Client: The target is an anti-sigma regulatory factor from Paenibacillaceae.

Target sequence: MEMELFNISRLSDAIYARQRGREMAKEIGFGIVDQTRIAFTISELTNSTATMHEMSHLMIGRLESEKGEAGIELTLVGEDNCFLDLELKWIAVWSEEWDITVNRKRGTCFSLRKWIPLPYGMETTSMKMQHFALGEE

Starting minibinder: PTLEELKKARDRVLPDHLYYLERLEKDGTKAEAQAAGDSSWEAFEKVAAALDEVIVKYKKGEYKGKLTDEQKAVIAAV

Modelled complex:
Amino acid sequence: MEMELFNISRLSDAIYARQRGREMAKEIGFGIVDQTRIAFTISELTNSTATMHEMSHLMIGRLESEKGEAGIELTLVGEDNCFLDLELKWIAVWSEEWDITVNRKRGTCFSLRKWIPLPYGMETTSMKMQHFALGEE
Amino acid sequence: PTLEELKKARDRVLPDHLYYLERLEKDGTKAEAQAAGDSSWEAFEKVAAALDEVIVKYKKGEYKGKLTDEQKAVIAAV
């Protein structure tokens, strides 16, 4: 539930991963628009490896911030230059909606994170209640 | 159908679907929107998968402009 790992080597793997990603986004609490955007981003991340017959690994994980925000993380790991084509798309398109981290030490690891914004009051309710307990301890 | 026509169809599927979902979120309760979104996802996924299969074959050099009858039917339903 917190994390699911996918081995991506063919299109059927990528299609399954985006279906699971939509369901995980639903379980996390994303609205139906973001459920579809998340699923399609998974397809954009994984379809190029399915095209090139290369192995990559996708991890889909649930996040929680210190403020109590729920989120989702997509992490793609591979060894191949096919990810270079995705980098331009990430900068131009996804950087406005996703928090992106790239690590290139041993192959390439891309992590994309998206958050559900807290409603006003809710972003401070968990922190305020925790603050009352912790700050007055 | 040509690769350009397939890419154009693929490029239209997502924005049109997102617009529909935005209306569902505005017009209903969260549960109502989710139920309608789940139902529409099934139809959307069939079209997206069919287009993805053809586009991937094109990128591999394996597609020669022929679609199966099933693929044609799914794409035509869009």

Consultant: Every structure and binding outcome here is computed rather than measured.

Client: The first round is G37N, in the binder's second helix, where the glycine backbone hydrogen-bonds to target R22. What happens?

Consultant: The mutation is predicted to be tolerated. N37 rests against target I32 instead, while binder E25 loses its packing against target V33. The changes may roughly cancel, and the starting design remains the parent sequence.

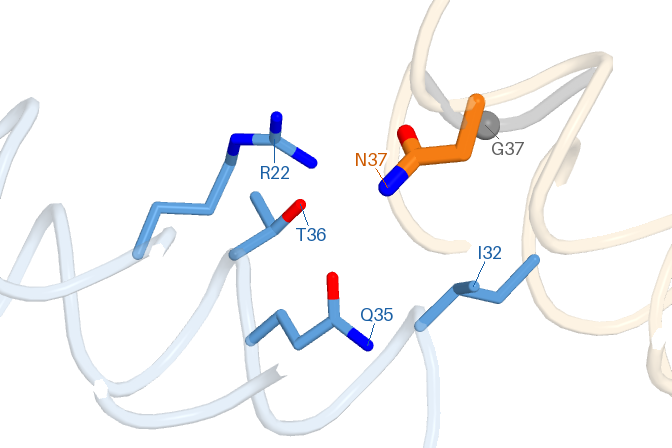
G37N near target R22, I32, Q35 and T36, with the old side chain gray, the new one orange and target residues blue. Each close-up shows one of several predicted models, with close polar atoms joined by dashes; the text follows the consensus of the predictions, so the two can differ.

Client: Binder E45, on the same helix, forms a salt bridge with target R18 and both hydrogen-bonds to and packs against target Q19. What about E45I?

Consultant: This is predicted to be severely damaging, and no reliable bound arrangement emerges. Isoleucine can neither pair with a charge nor hydrogen-bond through its side chain, which probably leaves those polar partners unsatisfied. E45 stays.

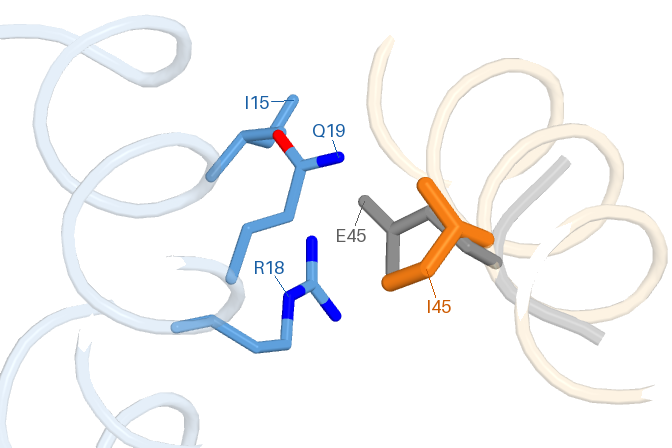
E45I beside target I15, R18 and Q19.

Client: In the first helix, binder E25 lies against target G31, I32 and V33 and hydrogen-bonds to the I32 backbone. How does E25Q fare?

Consultant: It is predicted to be neutral, so the parent sequence stands. Q25 packs against I32 and V33 and hydrogen-bonds to both backbones, suggesting that the negative charge is dispensable.

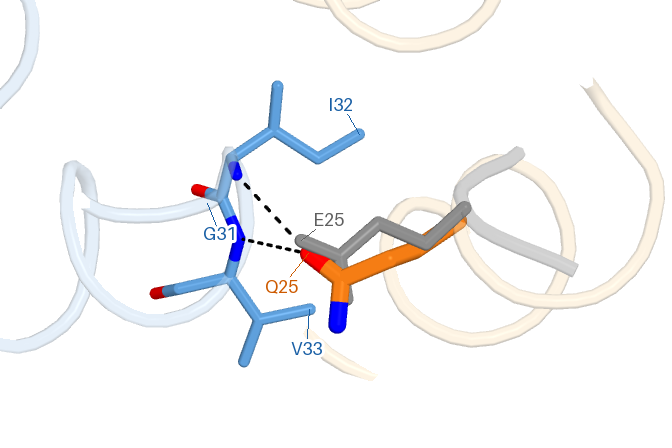
E25Q beside target G31, I32 and V33.

Client: And K30N? That lysine, in the binder's second helix, only grazes target G29.

Consultant: The prediction is that it is very damaging, with no dependable placement of the binder, so K30 is kept. So faint a contact doesn't explain this. Asparagine favors helices less than lysine does, so the cause might lie in the binder's own fold.

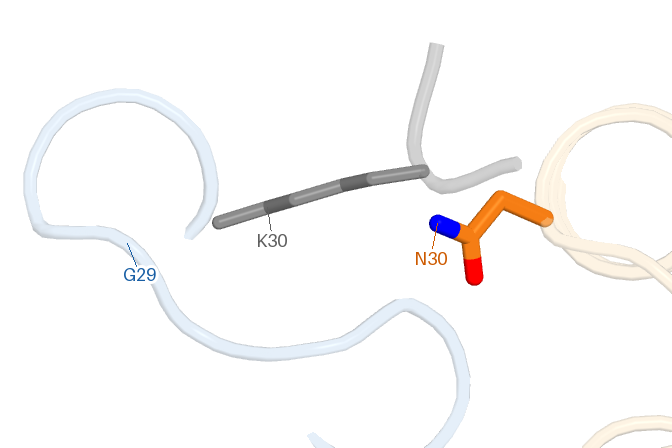
K30N near target G29.

Client: What if E45D shortens the acid that pairs with target R18 and Q19?

Consultant: That is predicted to be advantageous, and D45 enters the parent sequence. It keeps the R18 salt bridge and Q19 hydrogen bond, gives up packing on Q19, and adds a backbone-mediated hydrogen bond with R18. Preserving the acid probably matters most, with the extra bond a possible bonus.

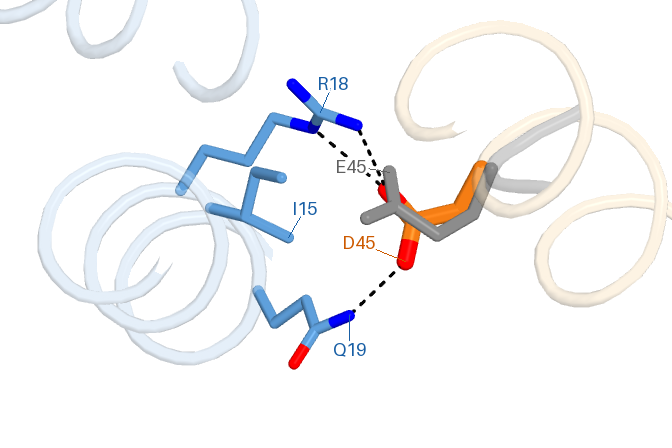
E45D beside target I15, R18 and Q19.

Client: Binder W41, in the second helix, presses against target Q19, R22 and A39. What does W41A do?

Consultant: Heavy damage is predicted, and the complex no longer takes a credible shape. A methyl group presumably cannot fill the space that the broad indole ring occupies between these residues. The parent sequence keeps W41.

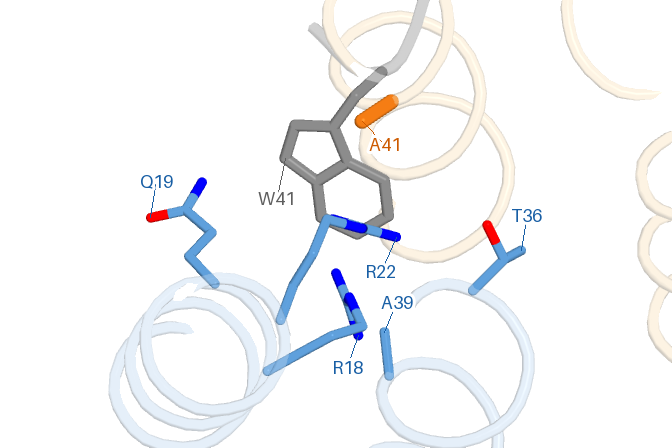
W41A among target R18, Q19, R22, T36 and A39.

Client: In the first helix, binder L14 sits against target F40. How about L14I?

Consultant: This mutation is predicted to be advantageous and is carried forward. I14 still meets F40 and also reaches target W90. Elsewhere, binder K7 forms a salt bridge with target E87, and binder D11 packs and pairs with target K89. Branching closer to the backbone may suit this aromatic surface, though the source of the gain is uncertain.

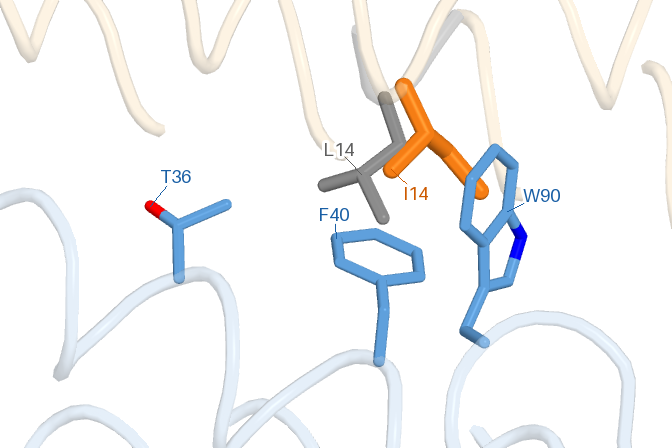
L14I near target T36, F40 and W90.

Client: Binder W41 now touches target F40 as well as Q19, R22 and A39. What is the outlook for W41F?

Consultant: It is predicted to be strongly damaging, so tryptophan stays. F41 packs against target R22, T36, A39 and F40 but leaves Q19, and the new contacts of binder K7 and D11 disappear. An aromatic ring alone seems insufficient, and the indole's size and shape probably matter.

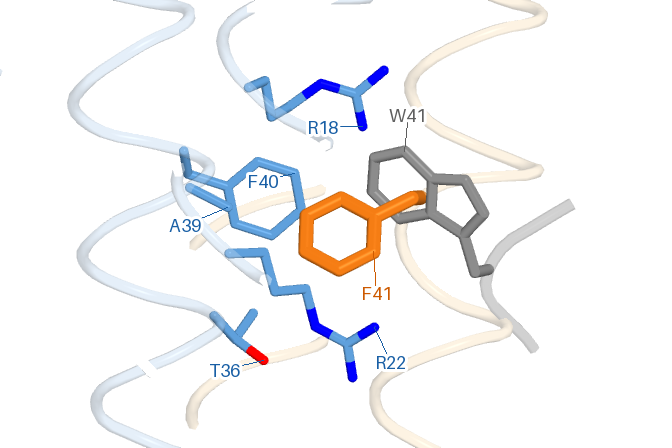
W41F, with the old binder laid onto the new pose, among target R18, R22, T36, A39 and F40.

Client: Binder P15, in the first helix, leans on target W90. What follows from P15A?

Consultant: The change is predicted to be advantageous, and A15 joins the parent sequence. It has no lasting contact with the target, and the links from binder K7 and D11 to target E87 and K89 vanish, so those look optional. Binder R10 gains a salt bridge with target E44. Replacing proline may let the helix settle into a more regular shape.

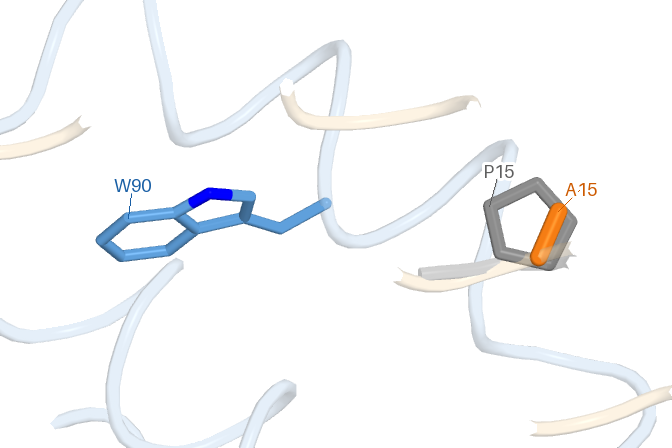
P15A near target W90.

Client: Binder D45 holds target R18 by a salt bridge and a backbone-mediated hydrogen bond, and also hydrogen-bonds to target Q19. What does reversing it with D45E do now?

Consultant: The reversal is predicted to be tolerated, with no gain, so D45 remains. E45 keeps the salt bridge and the Q19 bond and packs on Q19, while the backbone bond goes and binder W41 loses touch with Q19. Aspartate's earlier edge doesn't show in this background, suggesting that the acid matters more than its length.

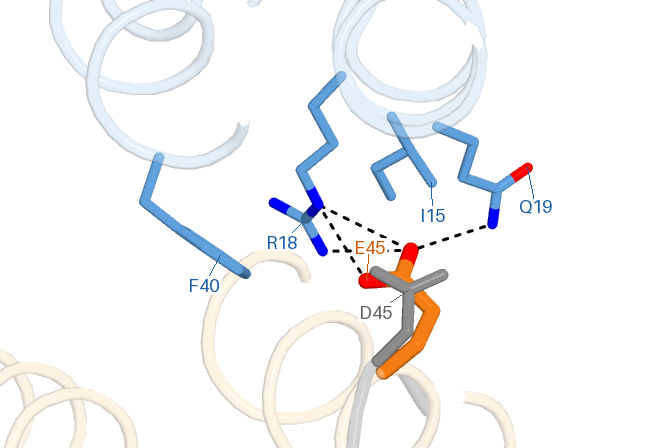
D45E near target I15, R18, Q19 and F40.

Client: Binder E22, in the first helix, touches target V33 and forms a salt bridge with target R37. And E22Q?

Consultant: A neutral effect is predicted, leaving the parent sequence unchanged. Q22 keeps the V33 contact without the salt bridge. That ion pair apparently contributes little, perhaps because water competes for both charges.

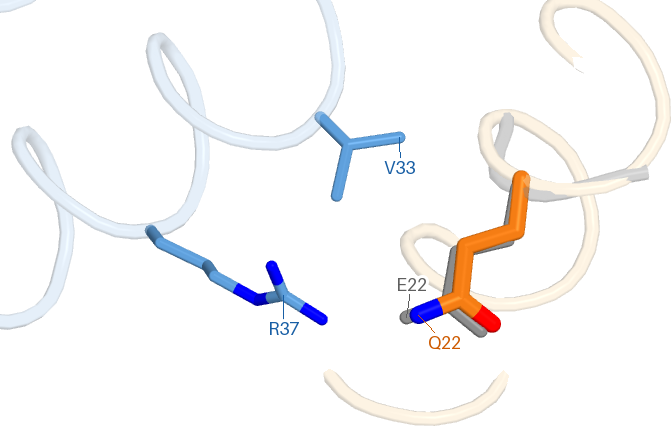
E22Q beside target V33 and R37.

Client: Binder W41 currently packs against target Q19, R22 and F40. How does W41R turn out?

Consultant: It is predicted to be highly damaging and is not kept. R41 still touches R22, but brings positive charge up against positive charge. The binder shifts, losing the G37 hydrogen bond and D38 salt bridge to target R22, along with the E25 bond to the target's V33 backbone. Repulsion probably compounds the loss of the indole.

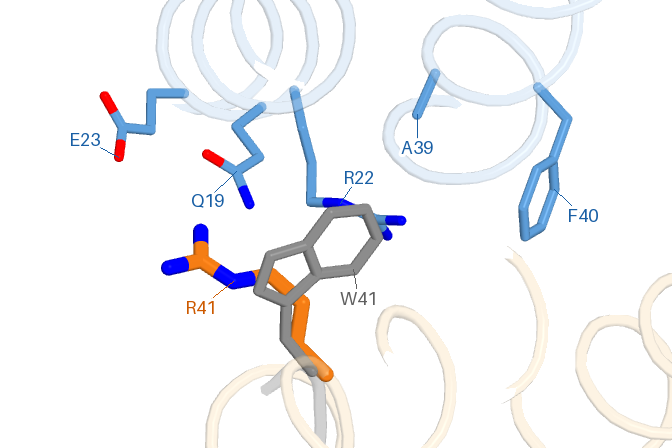
W41R among target Q19, R22, E23, A39 and F40.

Client: Farther along the second helix, binder E53 rests on target L11. What about E53Q?

Consultant: This one is predicted to be tolerated, without displacing the parent sequence. Q53 also rests on L11, and binder A49 picks up a contact with target I15. Leucine offers no partner for a charge, so neutralizing the acid plausibly costs nothing.

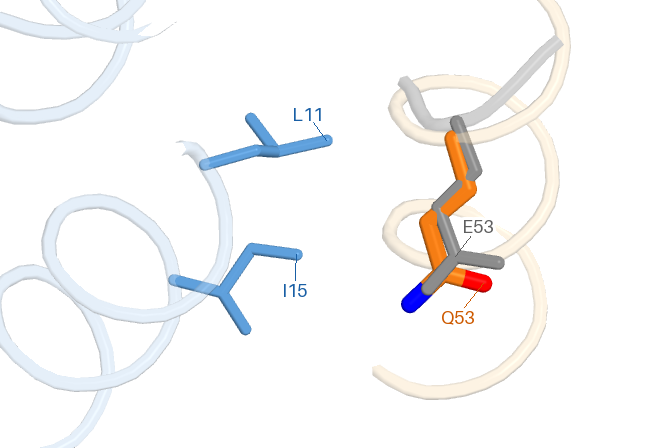
E53Q near target L11 and I15.

Client: Binder E25 now packs against target I32 and V33 and hydrogen-bonds to their backbones. What happens with E25V?

Consultant: Valine is predicted to be tolerated, though E25 is retained. V25 only brushes those residues and cannot make side-chain hydrogen bonds, which implies that these bonds add little to predicted affinity.

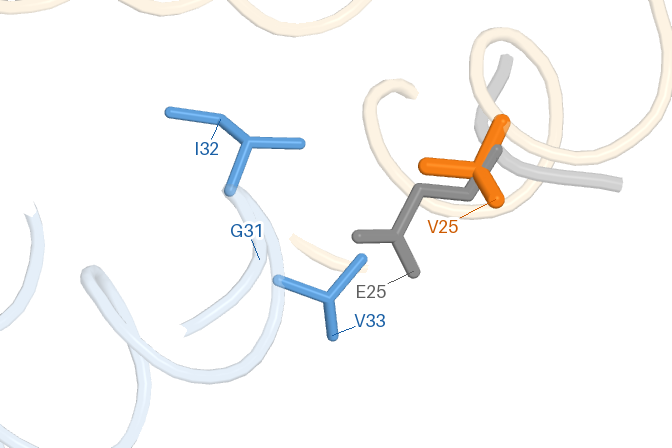
E25V beside target G31, I32 and V33.

Client: Binder K60, in the second helix, makes only glancing contact with target T51 and H53. How does K60I do?

Consultant: It is predicted to be neutral and isn't adopted. I60 does settle against T51, but a small nonpolar contact at the edge of the interface may be too little to matter.

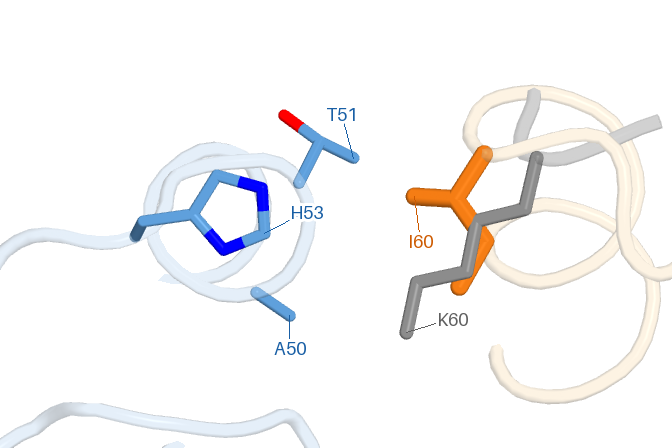
K60I near target A50, T51 and H53.

Client: What if E53K flips the charge of the binder residue resting on target L11?

Consultant: The flip is predicted to be tolerated, and the parent sequence keeps E53. K53 packs on L11 too, probably through its hydrocarbon stem, so the sign of the charge seems unimportant.

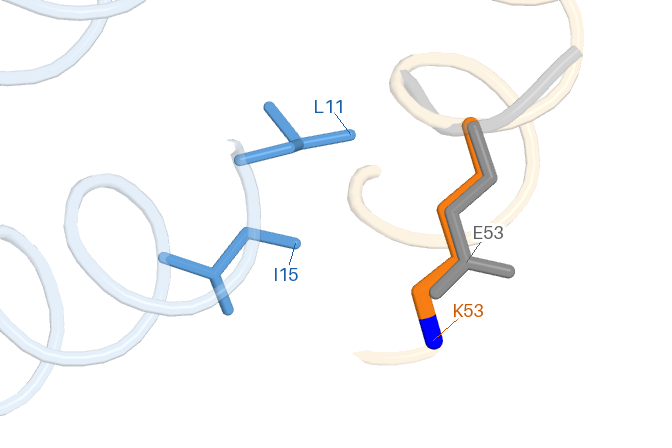
E53K near target L11 and I15.

Client: And E53T, which puts a short, branched side chain in place of that glutamate on target L11?

Consultant: Again the effect is predicted to be neutral, and E53 stays. T53 hardly reaches L11, so even the packing looks expendable, perhaps because binder D52 and V56 also cover that leucine.

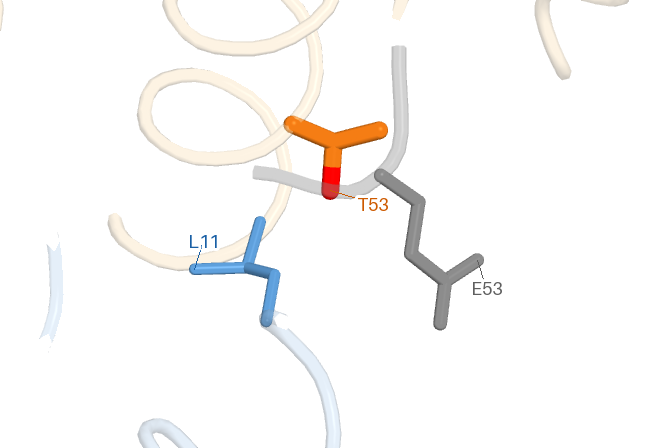
E53T beside target L11.

Client: What comes of E25D, shortening the binder glutamate that packs and hydrogen-bonds with target I32 and V33?

Consultant: It is predicted to be tolerated, with no change to the parent sequence. D25 scarcely contacts either residue. Together with glutamine and valine, it suggests that this position demands neither a particular charge nor a long reach.

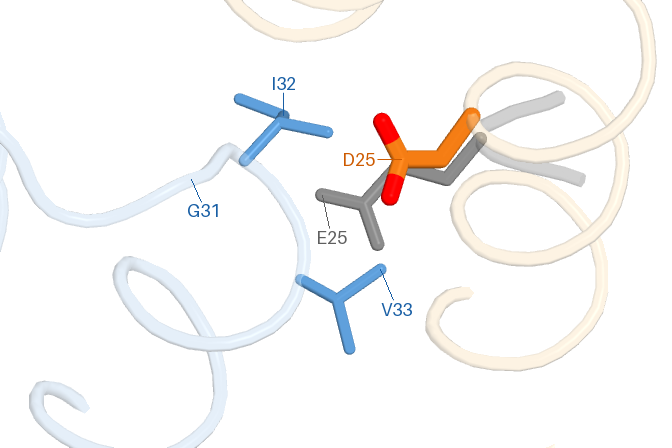
E25D beside target G31, I32 and V33.

Client: Which design comes out best overall?

Consultant: The one carrying L14I, P15A and E45D. It is predicted to bind far better than the starting design, and its interface is modelled with confidence.

Final sequence: PTLEELKKARDRVIADHLYYLERLEKDGTKAEAQAAGDSSWEAFDKVAAALDEVIVKYKKGEYKGKLTDEQKAVIAAV

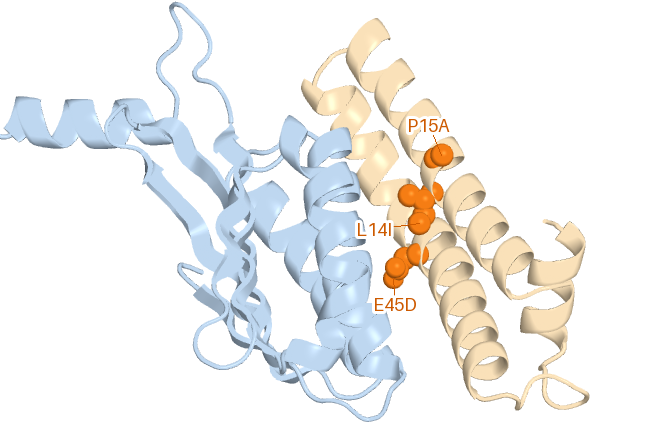
The whole final complex, with the target pale blue, the binder pale orange and the side chains that differ from the start as orange spheres.

Client: So what does this target want from a binder?

Consultant: The predictions favor tryptophan at binder position 41, against target Q19, R22 and F40, and an acid of either length at 45, facing target R18 and Q19. In the first helix, they prefer isoleucine to leucine at 14, beside target F40, and alanine to proline at 15. They also favor keeping lysine at 30, for reasons its contacts don't reveal.

Other modelled contacts surround these, although no mutation tests them directly. Binder L18, L21, F44 and A48 supply nonpolar packing across target I32, T36, R37 and F40. Binder D38 pairs with target R22 and K26, and binder D52 with target R18, so acids appear to suit this basic face. Binder positions 22, 25, 37, 53 and 60 accept the substitutions tried without predicted benefit.

The predictions argue against trading the binder's tryptophan for a small side chain, a smaller ring or a positive charge next to target R22, against asparagine at 30, and against a nonpolar replacement for the acid at 45.